# Nanobody substitutions against a BON domain-containing protein

The target is a BON domain-containing protein from Planctomycetota.

Target sequence: MIDMPLDDRVLTALERNPHIARRNLRFETSDGRVTLRGVVNTYYQKQMAQEALRHIDGVDEIANELEVCWG

Starting nanobody (VHH), numbered sequentially along the chain: EVQLVESGGGVVQPGGSLRLSCAASGFTSNSDPLYWYRQAAGIERELIAAIRGDGTANYVDSVKGRFTISRDNSENTMYLQMNSLRAEDTGLYYCARRLRDPESGFYEVDLIWGQGTLVTVSS

All structures and binding effects described here are computed, not measured.

## F106→W

With F106→W in CDR3, the variant ranks about level with the starting design, which remains the parent sequence. The binder's F106 lies against target strand residues R26, F27, E28, T35 and R37. Tryptophan covers the same patch and adds a hydrogen bond to the target's E28.

Elsewhere, binder Y37 gains a hydrogen bond to target T12, while binder R52 loses its salt bridge to target D7 and binder Y107 loses its backbone hydrogen bond to target F27. The patch seems to have room for a larger aromatic ring, with the gains and losses roughly cancelling.

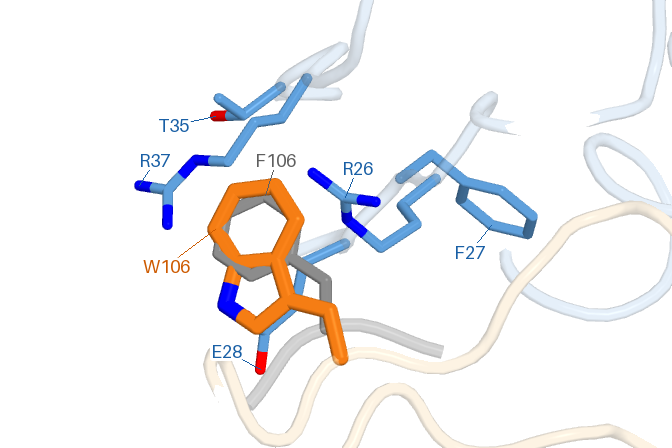
F106→W beside target R26, F27, E28, T35 and R37, with the old side chain in gray, the new one in orange and the target's residues in blue. Dashes in these pictures mark polar contacts in a single prediction; the discussion ignores those that don't recur across predictions.

## R52→V

The CDR2 substitution R52→V makes the nanobody far less likely to bind, by the model. In the parent sequence, R52 rests against the target's P5 and forms salt bridges with the helix residues D7 and D8. Valine is short and uncharged, so it cannot pair with these carboxylates. The variant has no reliable predicted pose, plausibly because that charge pairing is gone.

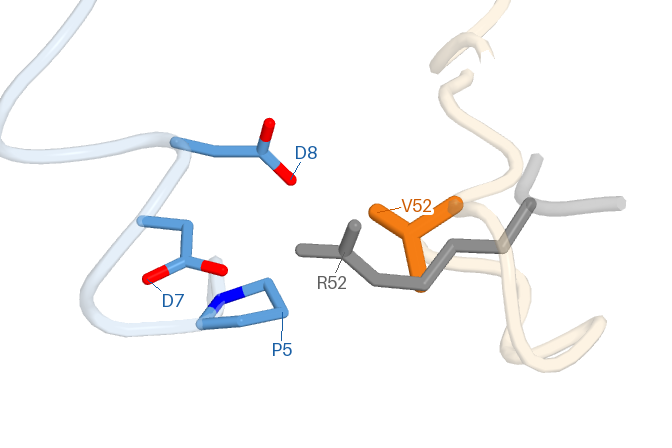
R52→V with target residues P5, D7 and D8.

## Y35→H + V109→M

Combining Y35→H in CDR1 with V109→M in CDR3 gives a variant that ranks far lower than the parent sequence. Binder Y35 hydrogen-bonds to target D8 and lies against D8 and L11. Binder V109 nestles among the target's L11, L14, E15, R22, L25 and F27, with a backbone hydrogen bond to L25.

The model cannot place this variant with confidence. Histidine may be too short to do the tyrosine's job, and methionine may be too long for the space around the valine, but the pair does not show which matters.

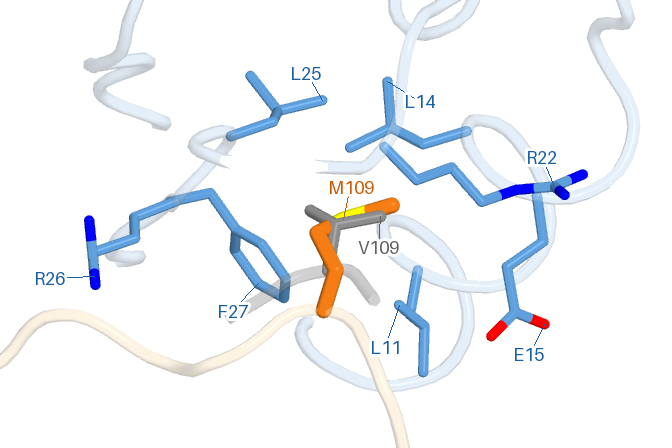
V109→M among target residues L11, L14, E15, R22, L25, R26 and F27.

## D101→Y + S104→W

The CDR3 pair D101→Y + S104→W ranks lower than the parent sequence. Both positions face the target's R26: binder D101 forms a salt bridge with it, while binder S104 only grazes it. Aromatic rings can stack on arginine, but no dependable pose emerges to suggest that they do so here. The lost negative charge, the added bulk or both could be responsible.

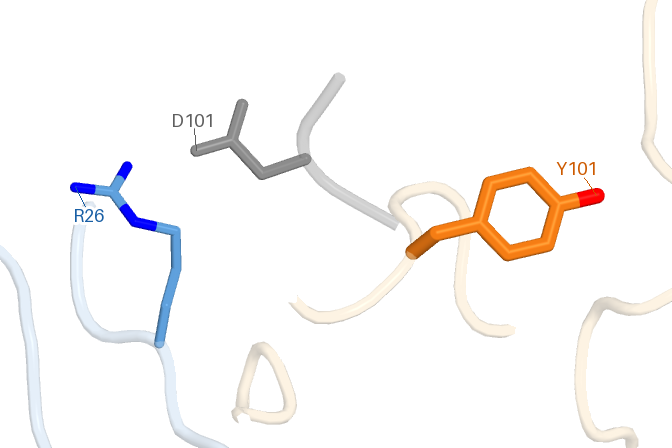
D101→Y near target R26, with the variant laid onto the pose of the parent sequence.

## L99→P

By the model, L99→P in CDR3 leaves the nanobody less likely to bind. L99 has no consistent contact with the target, and the variant's placement is uncertain, so contacts do not explain the result. Proline restricts the backbone and removes an amide hydrogen, which might disturb the loop shape that presents neighbouring residues to the target.

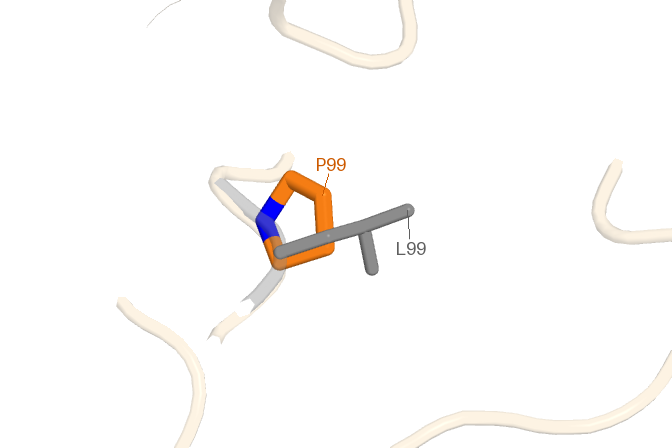
L99→P, with no target residue near enough to be drawn.

## L111→Y

The variant carrying L111→Y, also in CDR3, ranks lower. In the parent sequence, L111 makes a hydrophobic contact with L11 on the target's helix. With tyrosine, the model settles on no clear binding pose. A long, flat ring ending in a hydroxyl may fit this spot less well than leucine does.

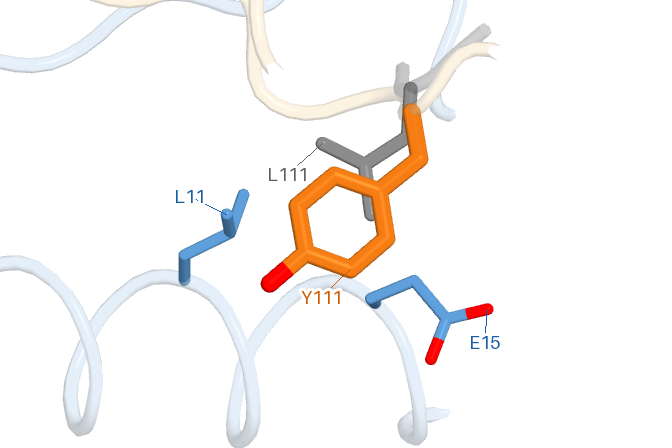
L111→Y next to target residues L11 and E15.

## F106→R

Making the CDR3 substitution F106→R yields a variant that is far less likely to bind, by the model. The strand patch under the binder's F106 includes the target's R26 and R37, so an arginine here would bring positive charge next to positive charge while giving up the aromatic surface. No trustworthy complex is predicted. Since tryptophan is tolerated, a reasonable inference is that the position suits an uncharged ring.

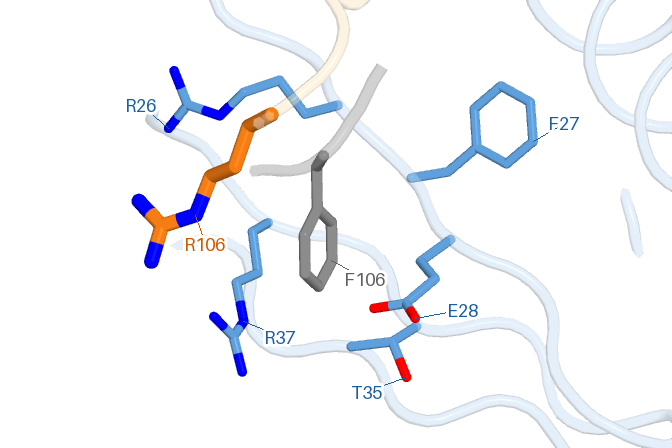
F106→R laid onto the pose of the parent sequence, with target R26, F27, E28, T35 and R37.

## Y35→R + F106→Y

Together, Y35→R + F106→Y rank far lower than the parent sequence. The first substitution removes the CDR1 ring that contacts target D8 and L11, and the second adds a hydroxyl to the CDR3 ring on the target's strands. The predicted pose is too uncertain to read new contacts from.

Arginine could in principle pair with target D8, but it would cover L11 differently. Tyrosine is the milder change chemically, though neither substitution is tested alone and the drop cannot be assigned to one.

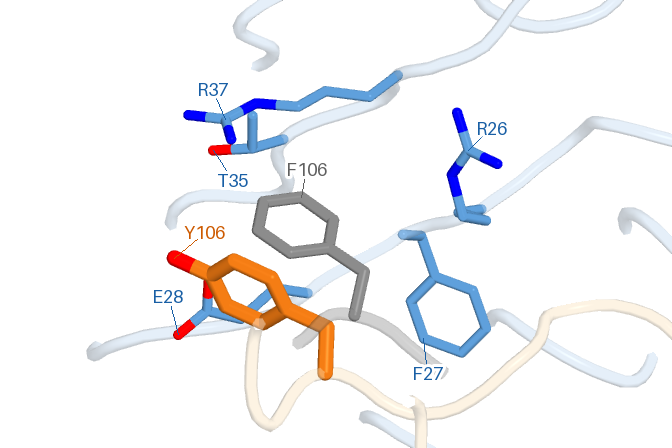
F106→Y with target R26, F27, E28, T35 and R37, the variant superposed on the pose of the parent sequence.

## R52→I

With R52→I in CDR2, the model finds binding far less likely. Isoleucine offers more hydrophobic surface than valine for the target's P5, but it is just as unable to replace the arginine's salt bridges to D7 and D8. The variant has no well-defined pose, which suggests that nonpolar packing is not enough here.

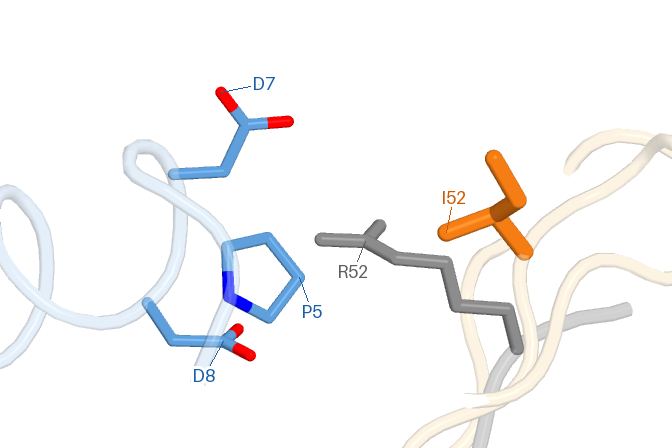
R52→I beside the target's P5, D7 and D8.

## F106→L + V109→F

The CDR3 variant F106→L + V109→F ranks far lower. It alters the binder residues with the broadest contacts in the parent sequence, and the model no longer docks it convincingly. Leucine would offer less flat surface to the target's strands, while phenylalanine may crowd the hollow lined by target L11, L14, L25 and F27. Either could account for the drop, and keeping both positions hydrophobic is evidently insufficient.

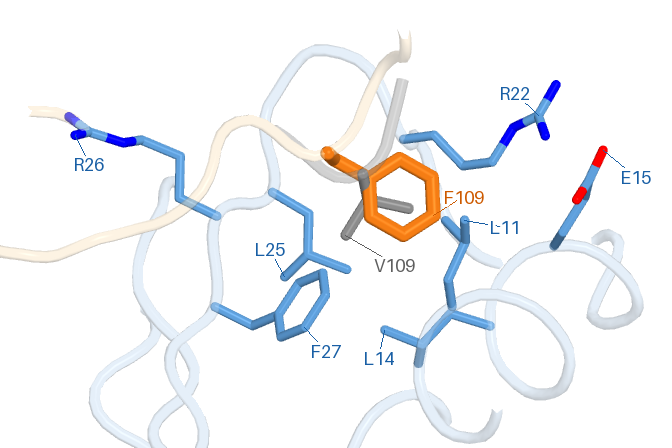
V109→F with the target's L11, L14, E15, R22, L25, R26 and F27.

## R52→F

R52→F places an aromatic ring in CDR2, and the variant ranks far lower than the parent sequence. Phenylalanine could in principle stack on the target's P5, but it has no charge to offer D7 and D8, and no credible pose results. Valine, isoleucine and phenylalanine differ in size and shape yet fare alike, which points to the arginine's charge and reach as the features that count.

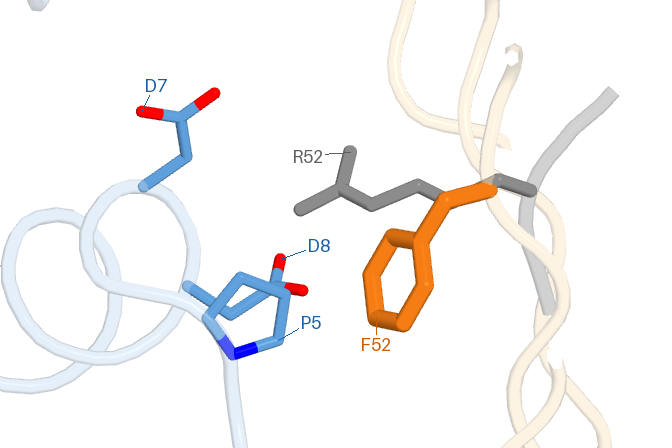
R52→F near P5, D7 and D8 of the target.

## S104→D + Y107→F

With S104→D + Y107→F in CDR3, the nanobody is more likely to bind, by the model, and this variant becomes the parent sequence. Where serine only brushes the target's R26, binder D104 lies against it and forms salt bridges with R26 and R37. Binder F107 keeps the backbone hydrogen bond to target F27, which does not need the tyrosine hydroxyl.

Elsewhere, binder D61 gains a backbone hydrogen bond to target D3. The binder loses the hydrogen bond from Y35 to target D8, the salt bridge from K64 to target D3 and the contact of E108 with target R26. An acid beside the target's arginines is an appealing explanation for the gain, but a contribution from F107 cannot be separated out.

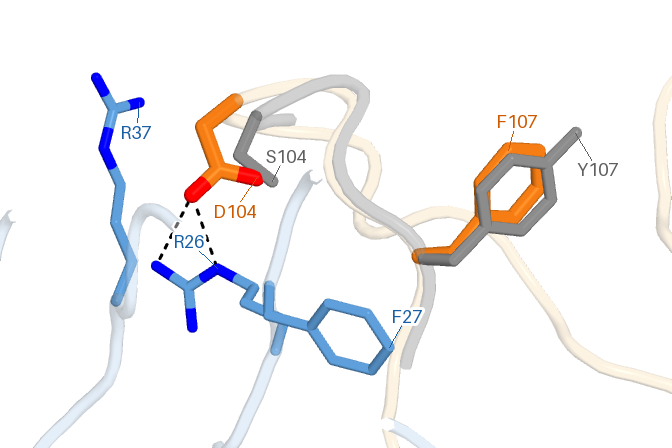
S104→D + Y107→F with target residues R26, F27 and R37.

## D104→W

Against the new parent sequence, D104→W ranks far lower. The substitution removes the CDR3 carboxylate that pairs with target R26 and R37 and puts a bulky ring in its place. As with the earlier variant containing W104, the model finds no convincing arrangement. The result fits a preference for a small acidic residue, although it does not distinguish lost charge from added size.

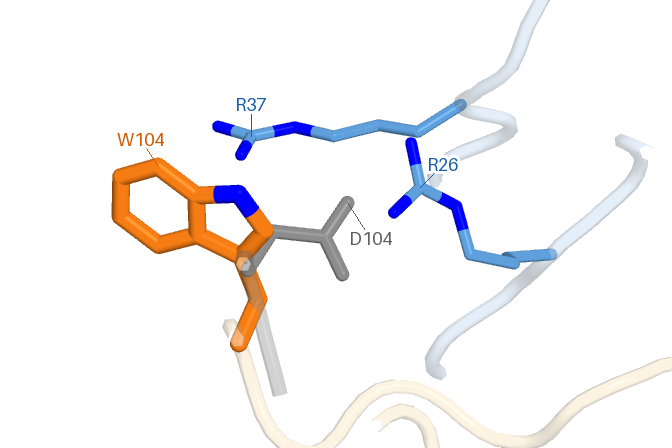
D104→W beside the target's R26 and R37.

## R98→M

The CDR3 substitution R98→M ranks higher and is carried into the parent sequence. Before the change, binder R98 forms a salt bridge with target D7 and touches L11 and F27. Methionine gives up the salt bridge and keeps the hydrophobic contacts.

Binder Y35 also regains its hydrogen bond to target D8, and binder F107 now rests against target F27. In exchange, the backbone hydrogen bonds from binder R45 to target R16 and from binder D61 to target D3 disappear, as does the contact of binder V60 with target M4. A flexible, uncharged side chain probably suits the nonpolar surface of L11 and F27 better than a charged one.

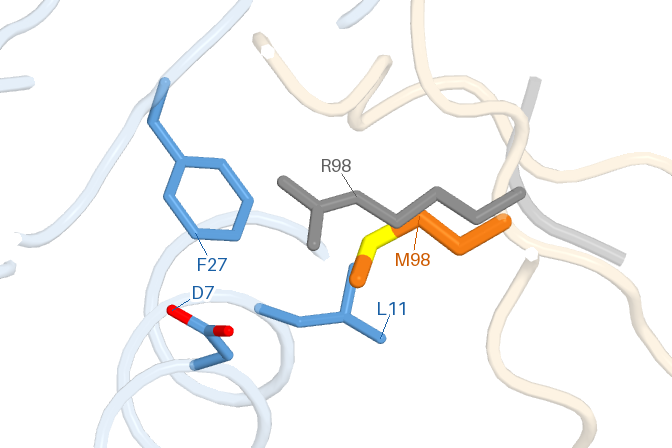
R98→M with target residues D7, L11 and F27.

## D110→W

D110→W in CDR3 makes binding far less likely, by the model. In the parent sequence, D110 sits against the target's loop residue R22, and in the starting design the two form a salt bridge. The tryptophan variant cannot be positioned reliably. Its ring may be too large for the space beside this loop, and it also removes a negative charge near the target's arginine.

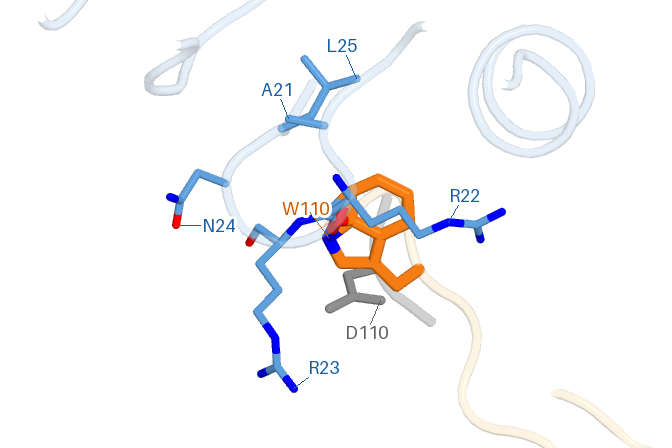
D110→W alongside target residues A21, R22, R23, N24 and L25.

## T28→I

The variant with T28→I in CDR1 ranks higher and takes over as the parent sequence. Neither threonine nor isoleucine at this binder position makes a lasting contact with the target, so the contacts leave the gain unexplained. An indirect effect on the shape of CDR1 is possible.

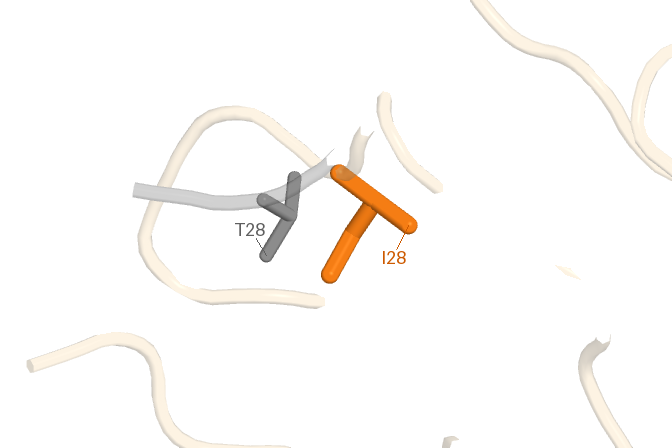
T28→I in the binder, with no target residue within drawing distance.

## F107→M + L111→I

For the CDR3 pair F107→M + L111→I, the ranking is far lower than for the parent sequence. Binder M107 retains the contacts with target D7 and F27, including the backbone hydrogen bond to F27. Binder I111 still touches target L11 and also reaches E15.

Elsewhere, binder Y37 gains a hydrogen bond to target T12, binder R45 a backbone hydrogen bond to target R16, and binder V60 a contact with target M4, while binder L47 loses touch with target M1. These contacts do not explain so large a drop, and neither substitution can be singled out. Added contacts need not improve predicted binding.

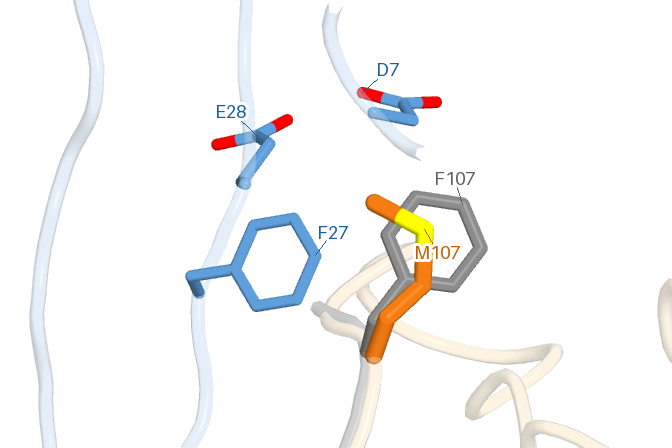
F107→M with target residues D7, F27 and E28.

## G105→Y

By the model, the CDR3 variant G105→Y is far less likely to bind. Binder G105 only skims the target's E28. Tyrosine makes no stable contact in its place, and binder L47 loses its contact with target M1. These small changes hardly account for the outcome. Glycine can adopt backbone angles that other residues disfavor, so it may let the loop turn between binder D104 and F106.

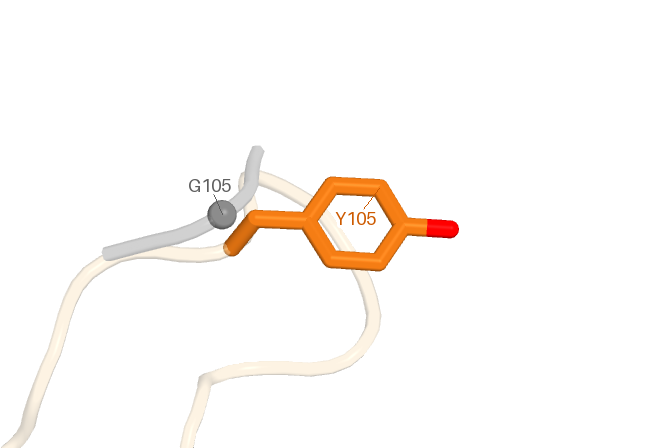
G105→Y, with no target residue close enough to appear.

## T28→I + R98→M + S104→D + Y107→F

The best design overall carries T28→I + R98→M + S104→D + Y107→F. It ranks far higher than the starting design, and its interface is predicted with confidence.

Final sequence: EVQLVESGGGVVQPGGSLRLSCAASGFISNSDPLYWYRQAAGIERELIAAIRGDGTANYVDSVKGRFTISRDNSENTMYLQMNSLRAEDTGLYYCARMLRDPEDGFFEVDLIWGQGTLVTVSS

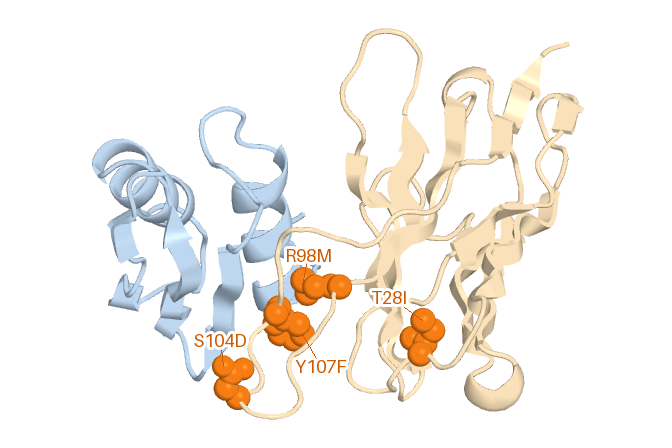
The whole final complex, with the target in pale blue, the binder in pale orange and the side chains that differ from the start as orange spheres.

## What the predictions favor for this target

CDR3 carries most of the predicted interface. On the target's strands, the predictions favor acidic binder residues next to an aromatic ring: D101 pairs with target R26, D104 pairs with target R26 and R37, and F106 covers the strand surface, where tryptophan does about as well. Binder F107 and V109 form backbone hydrogen bonds with target F27 and L25, respectively, and the small, acidic D110 sits against target R22.

Around the target's L11, L14, L25 and F27, the favored binder residues are nonpolar and moderate in size: M98, V109 and L111. At the acidic end of the helix, binder R52 supplies a positive charge and binder Y35 a hydrogen bond to target D8. Binder L47, N58 and K64 contact the target's N-terminal loop but are not varied. Isoleucine is favored at binder position 28 for no evident structural reason.

The predictions argue against hydrophobic replacements for binder R52, arginine at 106, proline at 99, and bulky aromatic residues at 104, 105, 110 or 111. Changes to binder Y35, D101 and V109, like F107→M + L111→I, rank lower in paired substitutions and are never tested alone, so the case against each individually is less certain.